# Designing a minibinder for an RcnB family protein

The target is an RcnB family protein from Rhodobacterales.

Target sequence: MKFFLTALTALALSAGAAAAQERKIGSYTAMIGPQDLVNSSGKRLTSAGAILAQDRANYHRFGIRQQGDQGDPWFGARGQRAAIPSLVQMPDWAAKRIVTQGAFVFVTVYATPDGQMTRLHVQIPG

Starting binder: DDDADDDADDADGADAAAHTLPGKLKRIRGLAEVTAEAMRGQSPFMIRYYMSQFLSLVYRILQ

Co-folded model of the target and the binder:
């Protein structure tokens, strides 16, 4: 019974190794403003990943956009936006700035050849 | 660590609440708090900029 679970784990690890072959599939810019620092219920957000997810919800769901905001082809649906917090990567200083005051950000999107998104690399230009 | 994740954006209950007048007012209150935070210690020019931005966002939310 338990040896089947061990075999499944080994297969999952092998598939994970194959998924590590990511490439850039595109990018977008976003102006992280006050509307992104609170969620859609008005609660203050405390992580950069949550704020970036809210930015895409404001853009796609609510049509709330600022100069410097670009569209994207990946985050039109709520389920896709819900993945953003687990995918974002940025240095601690950038995360702190985003959480405290917002920032203009450049987001690069990575995925495997089969289209599974693997990470969002977040930069504050300048 | 509180997240903007799933329950904040498009959750079934949150989606319905976000479109109700009480939910919109709750969102505007949170927006006002972060706007006031951003204005603290700023020049009169930047305060007017943040207030203008806030009013535009209120208009968008109330639609």

All structures and binding effects described here are computed predictions, not measurements.

## The binder's second helix

The binder's Lys26 only grazes target Ser41 and Gly42. Does Lys26→His improve binding, or is it a liability?

Prediction: It's a serious liability. The design has no reliable docked position, so the starting binder remains the template. Lysine's faint contacts do not explain so large an effect.

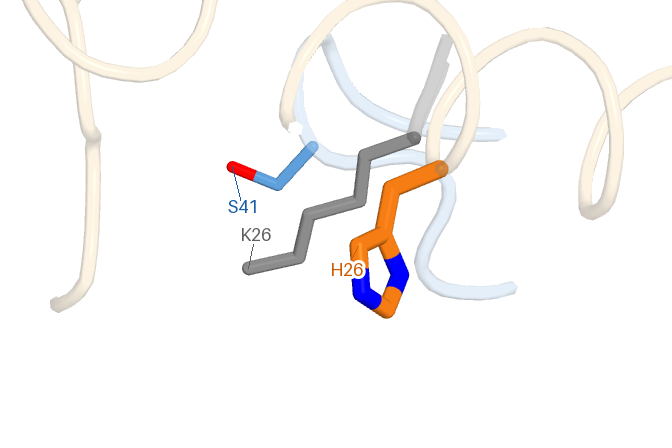
Lys26→His near target Ser41, with the old side chain gray, the new one orange and target residues blue. Throughout, dashed lines are the polar contacts of just the one model drawn; the text goes by what most predictions agree on, which may be fewer bonds.

The binder's Arg27 rests against target Ser40 and Phe62 and hydrogen-bonds to Asn58. What happens to binding in the Arg27→Ile design?

Prediction: It likely drops sharply, and the template stays. No convincing complex forms. Isoleucine is short, branched and nonpolar, so it probably cannot replace arginine's reach or its polar tip.

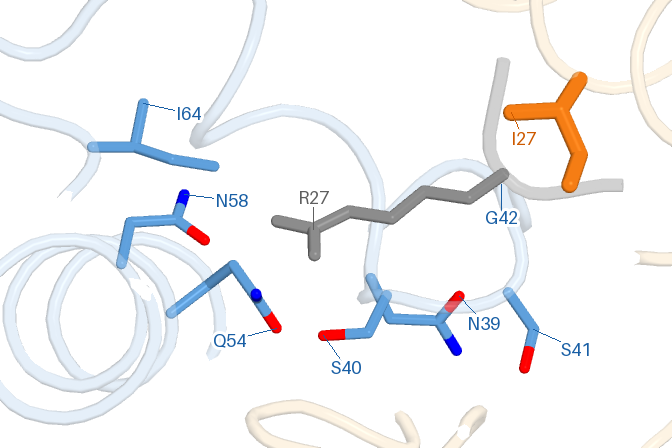
Arg27→Ile with target residues including Ser40, Asn58 and Ile64.

Relative to the template, would Arg27→Phe, at that same site beside target Ser40, Asn58 and Phe62, be expected to raise or lower binding?

Prediction: Lower it greatly, most likely. The binder's placement is again uncertain, and the substitution is dropped. A ring offers more surface than isoleucine but no hydrogen-bond donor, which suggests that bulk alone is not enough here.

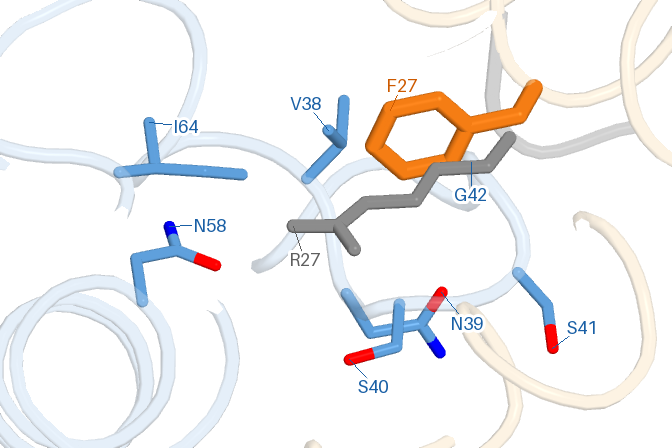
Arg27→Phe with target residues including Val38, Ser40 and Asn58.

The binder's Leu31 lies against target Pro34. With Leu31→Val, does the binder become less sticky toward the target?

Prediction: No, it is expected to become much stickier, and this design becomes the template. Valine keeps the Pro34 contact. Elsewhere, binder Asp9 gains a hydrogen bond to target Ser47, while binder Val34 loses touch with target Val38. The smaller side chain may let the helix sit more comfortably against the rigid proline ring, though the contacts alone hardly explain the size of the gain.

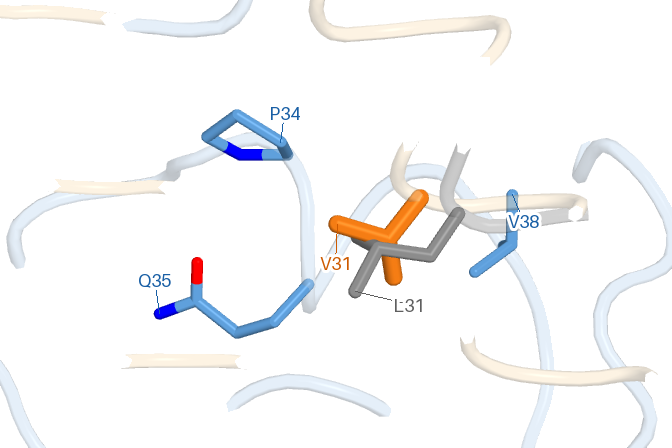
Leu31→Val beside target Pro34, Gln35 and Val38.

In this template, the binder's Glu37 just brushes target Arg44. Does Glu37→Pro help binding, or is it a liability?

Prediction: It's a major liability, with no dependable binding arrangement, so Glu37 stays. Proline lacks the backbone NH that a helix uses for hydrogen bonding and probably distorts the second helix. It also removes a negative charge near the target arginine.

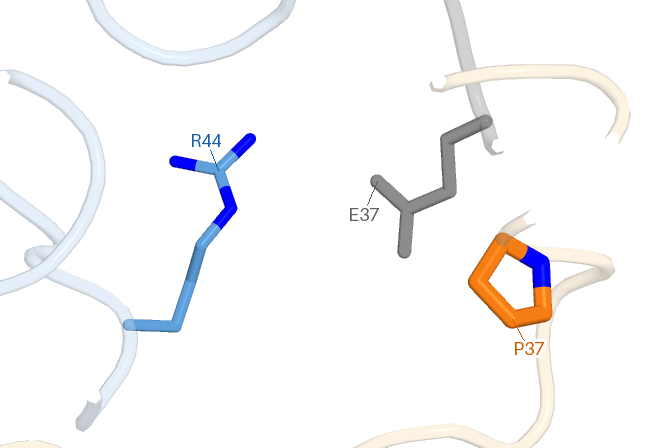
Glu37→Pro near target Arg44, with the variant laid onto the earlier design's pose.

## Across the three helices

The binder's Asp6, in the N-terminal loop, has no lasting target contact. Its Asp12, in the first helix, makes backbone hydrogen bonds with target Ser40 and Gln54, touches Ala57 and forms a salt bridge with Arg81. Binder Lys26 skims target Ser41 and Gly42, and binder Leu57, in the third helix, leans on target Gln35. What happens to binding with Asp6→Glu, Asp12→Asn, Lys26→Arg and Leu57→His together?

Prediction: It likely stays put, and none of the four is kept. The binder shifts position. Glu6 reaches target Arg78, Asn12 holds no steady contact, and Arg26 remains as peripheral as lysine. His57 hydrogen-bonds to target Gln35 and Gln66 and touches Ile64. Gains and losses may cancel, but the individual effects cannot be separated.

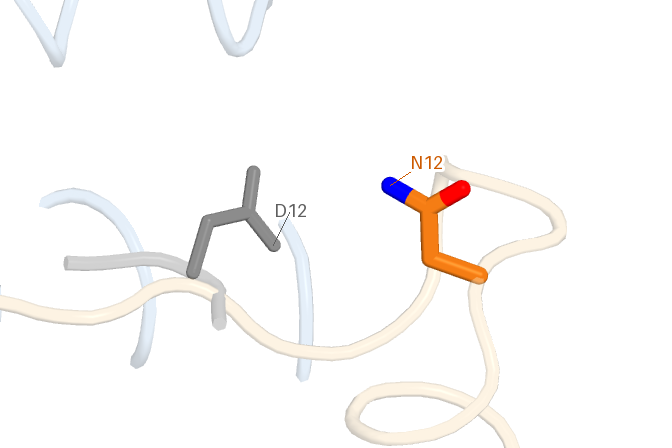
Asp12→Asn, with the old binder laid onto the new pose and no target residue close enough to draw.

The binder's Gln53, in the third helix, hydrogen-bonds to target Gln66. Compared with the template, would Gln53→Leu be expected to raise or lower binding?

Prediction: Raise it, most likely, and this design is the new template. Leucine gives up the side-chain hydrogen bond but nestles against both Pro34 and Gln66 of the target. Covering the nonpolar proline ring is plausibly worth more than a polar bond that water can also supply.

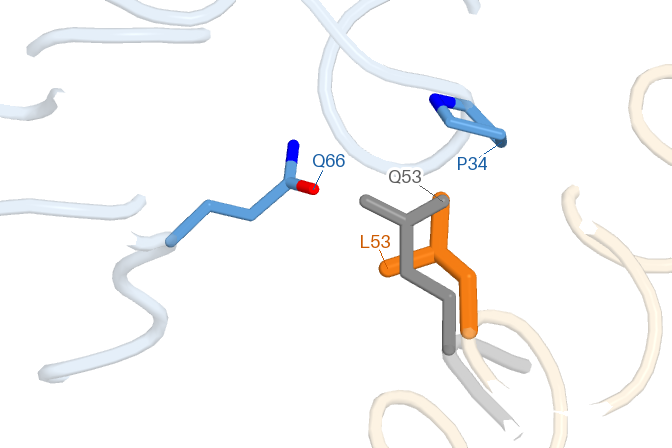
Gln53→Leu beside target Pro34 and Gln66.

With Val31 and Leu53 in place, binder Arg27 still contacts target Ser40 and Phe62 and bonds to Asn58. Does Arg27→Phe make this template less sticky?

Prediction: Yes, it is expected to be less sticky, so arginine stays. This time the ring finds a place against target Val38, Asn39 and Ser40, but without the Asn58 bond or the Phe62 contact. Despite some new packing elsewhere, binder Asp15 loses its salt bridge to target Arg61, and binder Leu53 leaves target Pro34. All three replacements at position 27 point to a need for a long, hydrogen-bonding side chain.

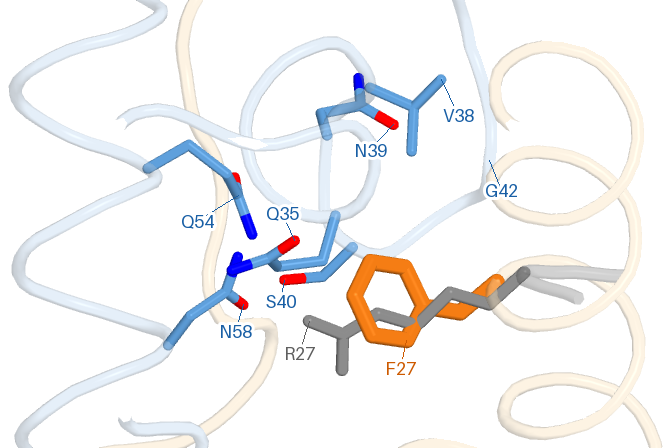
Arg27→Phe with target residues including Val38, Asn39, Ser40 and Asn58.

The binder's Gly30, in the second helix, makes only glancing contact with target Val38 and Gly42. Does Gly30→Asn improve binding, or is it a liability?

Prediction: It's a severe liability and is not kept. The design cannot be placed on the target with confidence. Glycine probably allows a close approach that asparagine obstructs, so a residue with little contact may still matter for the room it leaves.

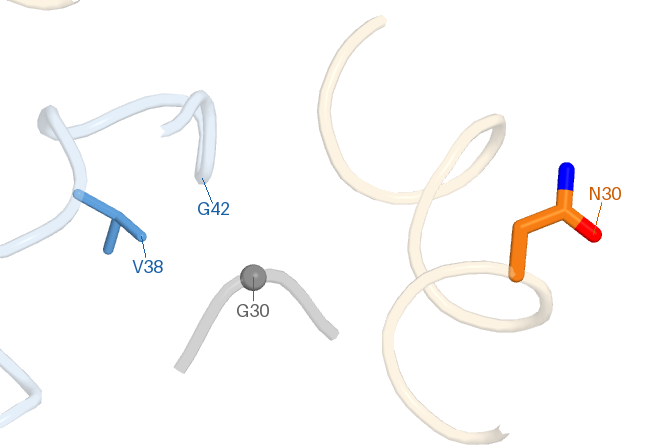
Gly30→Asn near target Val38 and Gly42, with the variant laid onto the earlier design's pose.

The binder's Asp12 now forms salt bridges with target Arg61, Arg78 and Arg81, makes backbone hydrogen bonds with Gln54 and Arg61, and touches Ala57. What happens to binding in the Asp12→Lys design?

Prediction: It likely holds steady, and the template is unchanged. Lysine loses those contacts and brings a positive charge close to target Arg78. The contacts do not explain this tolerance, although the binder's many nearby aspartates might compensate.

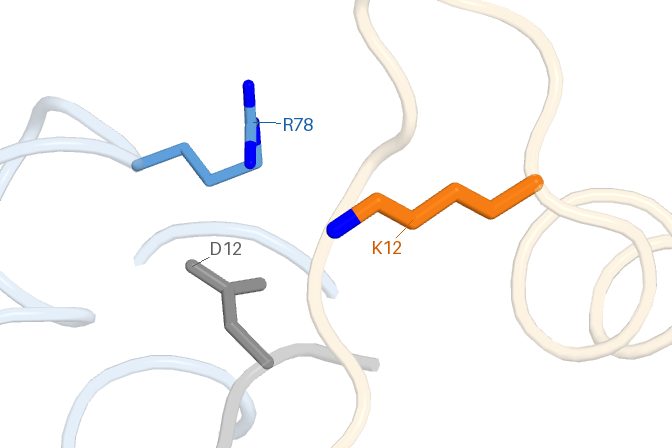
Asp12→Lys near target Arg78, with the old binder laid onto the new pose.

Would Asp12→Gln, which removes the charge facing those same three target arginines, be expected to raise or lower binding relative to the template?

Prediction: Neither; it would likely leave binding unchanged, and Asp12 stays. The binder shifts, and glutamine finds no regular partner. Together with the lysine result, this suggests that the salt bridges at position 12 are dispensable.

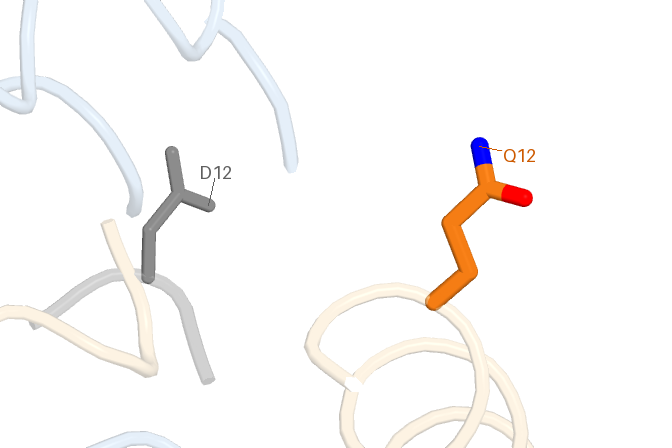
Asp12→Gln, with the old binder laid onto the new pose and no target residue near enough to show.

The binder's Ala18, in the first helix, touches target Phe62, and its Thr35, in the second, barely reaches target Pro34. In the third helix, Leu55 has no stable target contact and Leu57 rests on target Gln35. With Ala18→Leu, Thr35→Ser, Leu55→Ser and Leu57→Ala, does the binder become less sticky?

Prediction: No, it is expected to become stickier, and all four enter the template. Leu18 covers target Ser40 as well as Phe62. Ser35 remains marginal, Ser55 makes no steady contact, and Ala57 only grazes target Gln35, Ile64 and Gln66.

As the binder shifts, its Arg27 trades the bond to target Asn58 for one to the Ser40 backbone. Binder Val31 gains contact with target Gln35, and binder Ala38 with target Gln101, while Leu53 loses its packing against target Gln66. More cover on Phe62 and less bulk near Gln35 could both help, but no single substitution can be credited.

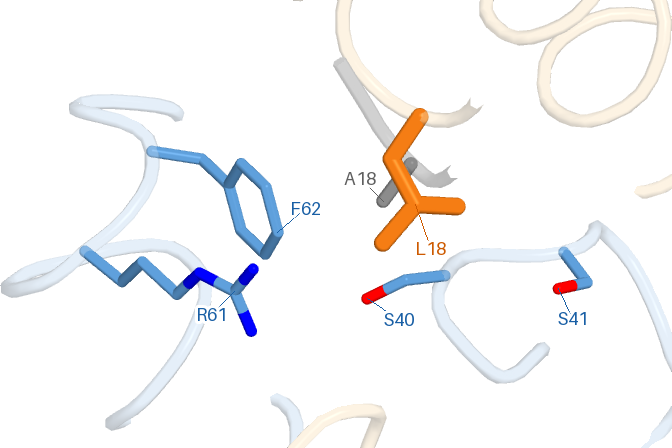
Ala18→Leu beside target Ser40, Ser41, Arg61 and Phe62.

## The N-terminal loop and the third helix

The binder's Asp3, in the loop, has no persistent contact with the target. Does Asp3→Asn improve binding, or is it a liability?

Prediction: Neither; it's neutral, and the template stays. Asparagine is equally unengaged, so the charge here probably matters little.

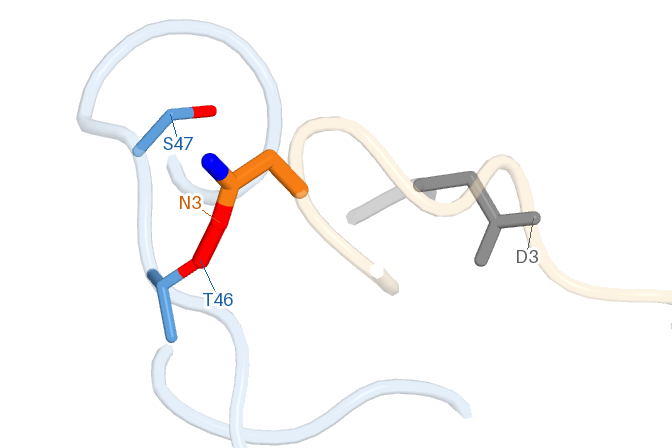
Asp3→Asn near target Thr46 and Ser47, with the old binder laid onto the new pose.

The binder's Tyr50, in the third helix, lies against target Pro34 and Gln101 and hydrogen-bonds to the Gln101 backbone. What happens to binding in the Tyr50→Lys design?

Prediction: It likely goes down, so tyrosine is retained. Lysine barely reaches Gln101, losing both the Pro34 contact and the hydrogen bond. New bonds from binder Arg27 to target Asn58 and from binder Arg60 to the target Arg65 backbone apparently do not compensate. A flexible, charged chain seems a poor substitute for a flat ring with a polar tip.

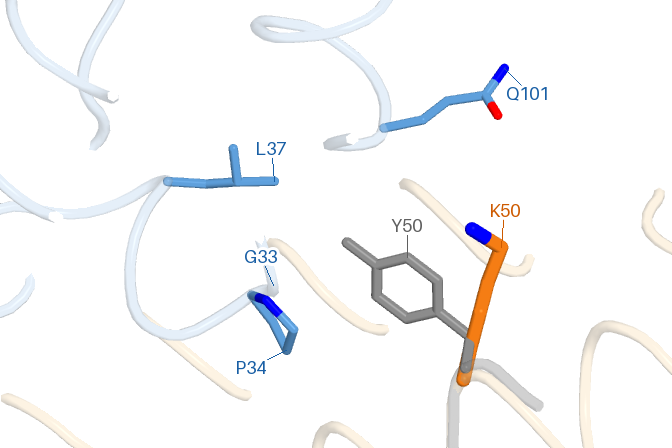
Tyr50→Lys beside target Gly33, Pro34, Leu37 and Gln101.

The binder's Asp1 lightly touches target Thr46. Against the template, would Asp1→Ser be expected to raise or lower binding?

Prediction: Neither; binding would likely be about the same, and the substitution is not adopted. Serine makes no lasting contact, as might be expected at a mobile chain end. Binder Asp15 also loses its salt bridge to target Arg61, with no evident cost.

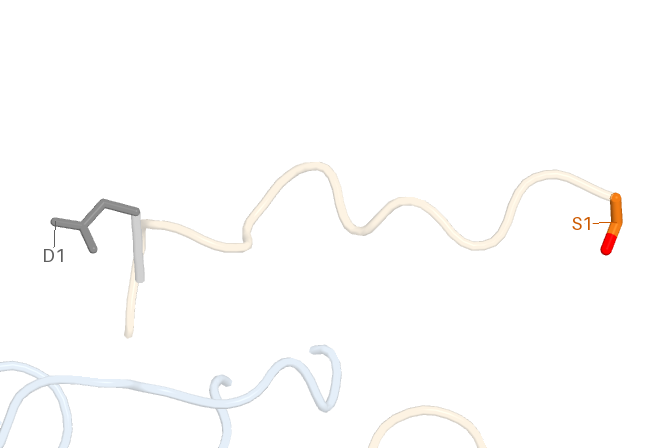
Asp1→Ser, with the old binder laid onto the new pose and no target residue within drawing range.

The binder's Ala4, also in the loop, has no regular partner on the target. With Ala4→Val, does the binder become less sticky?

Prediction: No, it is expected to be equally sticky, and Ala4 stays. Valine reaches target Ala50, but one small nonpolar contact from a loop probably adds too little to matter.

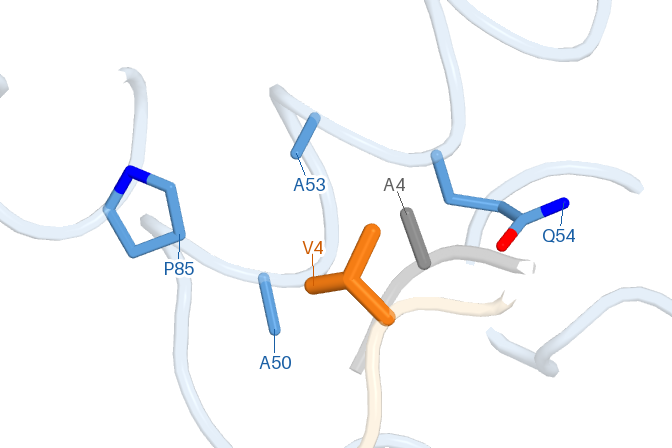
Ala4→Val near target Ala50, Ala53, Gln54 and Pro85.

The binder's Asp2 brushes target Thr46 and Ser47. Does Asp2→Glu help binding, or is it a liability?

Prediction: Neither; it's neutral, and the template stands. Glutamate keeps the charge but makes no steady contact, suggesting that aspartate's light touches contribute little.

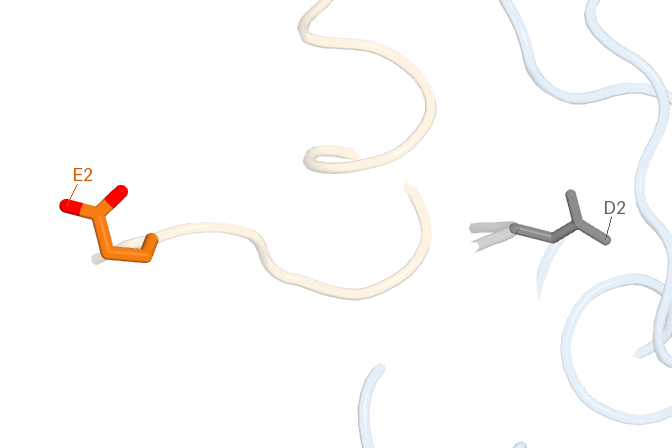
Asp2→Glu, with the old binder laid onto the new pose and no target residue close enough to appear.

## The interface as a whole

The best design carries Ala18→Leu, Leu31→Val, Thr35→Ser, Gln53→Leu, Leu55→Ser and Leu57→Ala. It is predicted to bind far better than the starting binder, with a confidently modelled interface.

Final binder: DDDADDDADDADGADAALHTLPGKLKRIRGVAEVSAEAMRGQSPFMIRYYMSLFSSAVYRILQ

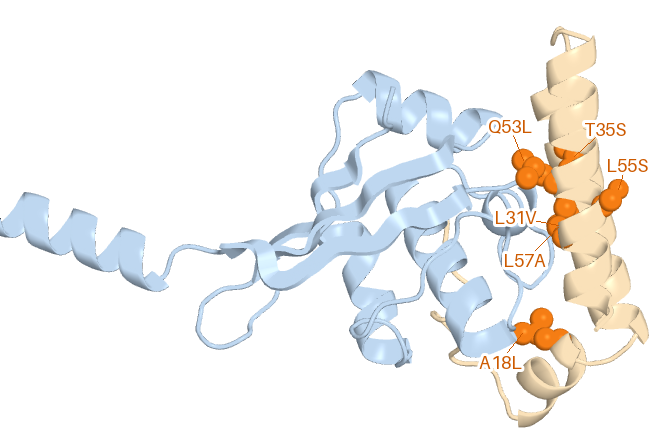
The whole complex, with the target pale blue, the binder pale orange and side chains that differ from the start as orange spheres.

The predictions favor close nonpolar packing around target Pro34, supplied by binder Val31, Val34, Tyr50 and Leu53. Valine is preferred to leucine at 31, and leucine to glutamine at 53. At 50, tyrosine offers both a ring for packing and a hydrogen bond to the target Gln101 backbone.

At target Ser40 and Phe62, the predictions favor a long hydrogen-bond donor, binder Arg27, with Leu18 packing alongside. Binder Arg60 and Ile61 cover target Ile64, and binder Ser56 bonds to target Gln66, though these three are not tested by substitution. Acidic binder residues meet the target's arginines, with Asp6 at Arg81, Asp10 and Asp15 at Arg61, and Glu37 at Arg44. Yet the charge at binder position 12 appears optional, and the substitutions at positions 1 to 4 make little predicted difference.

The predictions argue against isoleucine or phenylalanine at binder position 27, histidine at 26 and lysine at 50. They also favor leaving room at Gly30 and keeping proline out of position 37 in the second helix.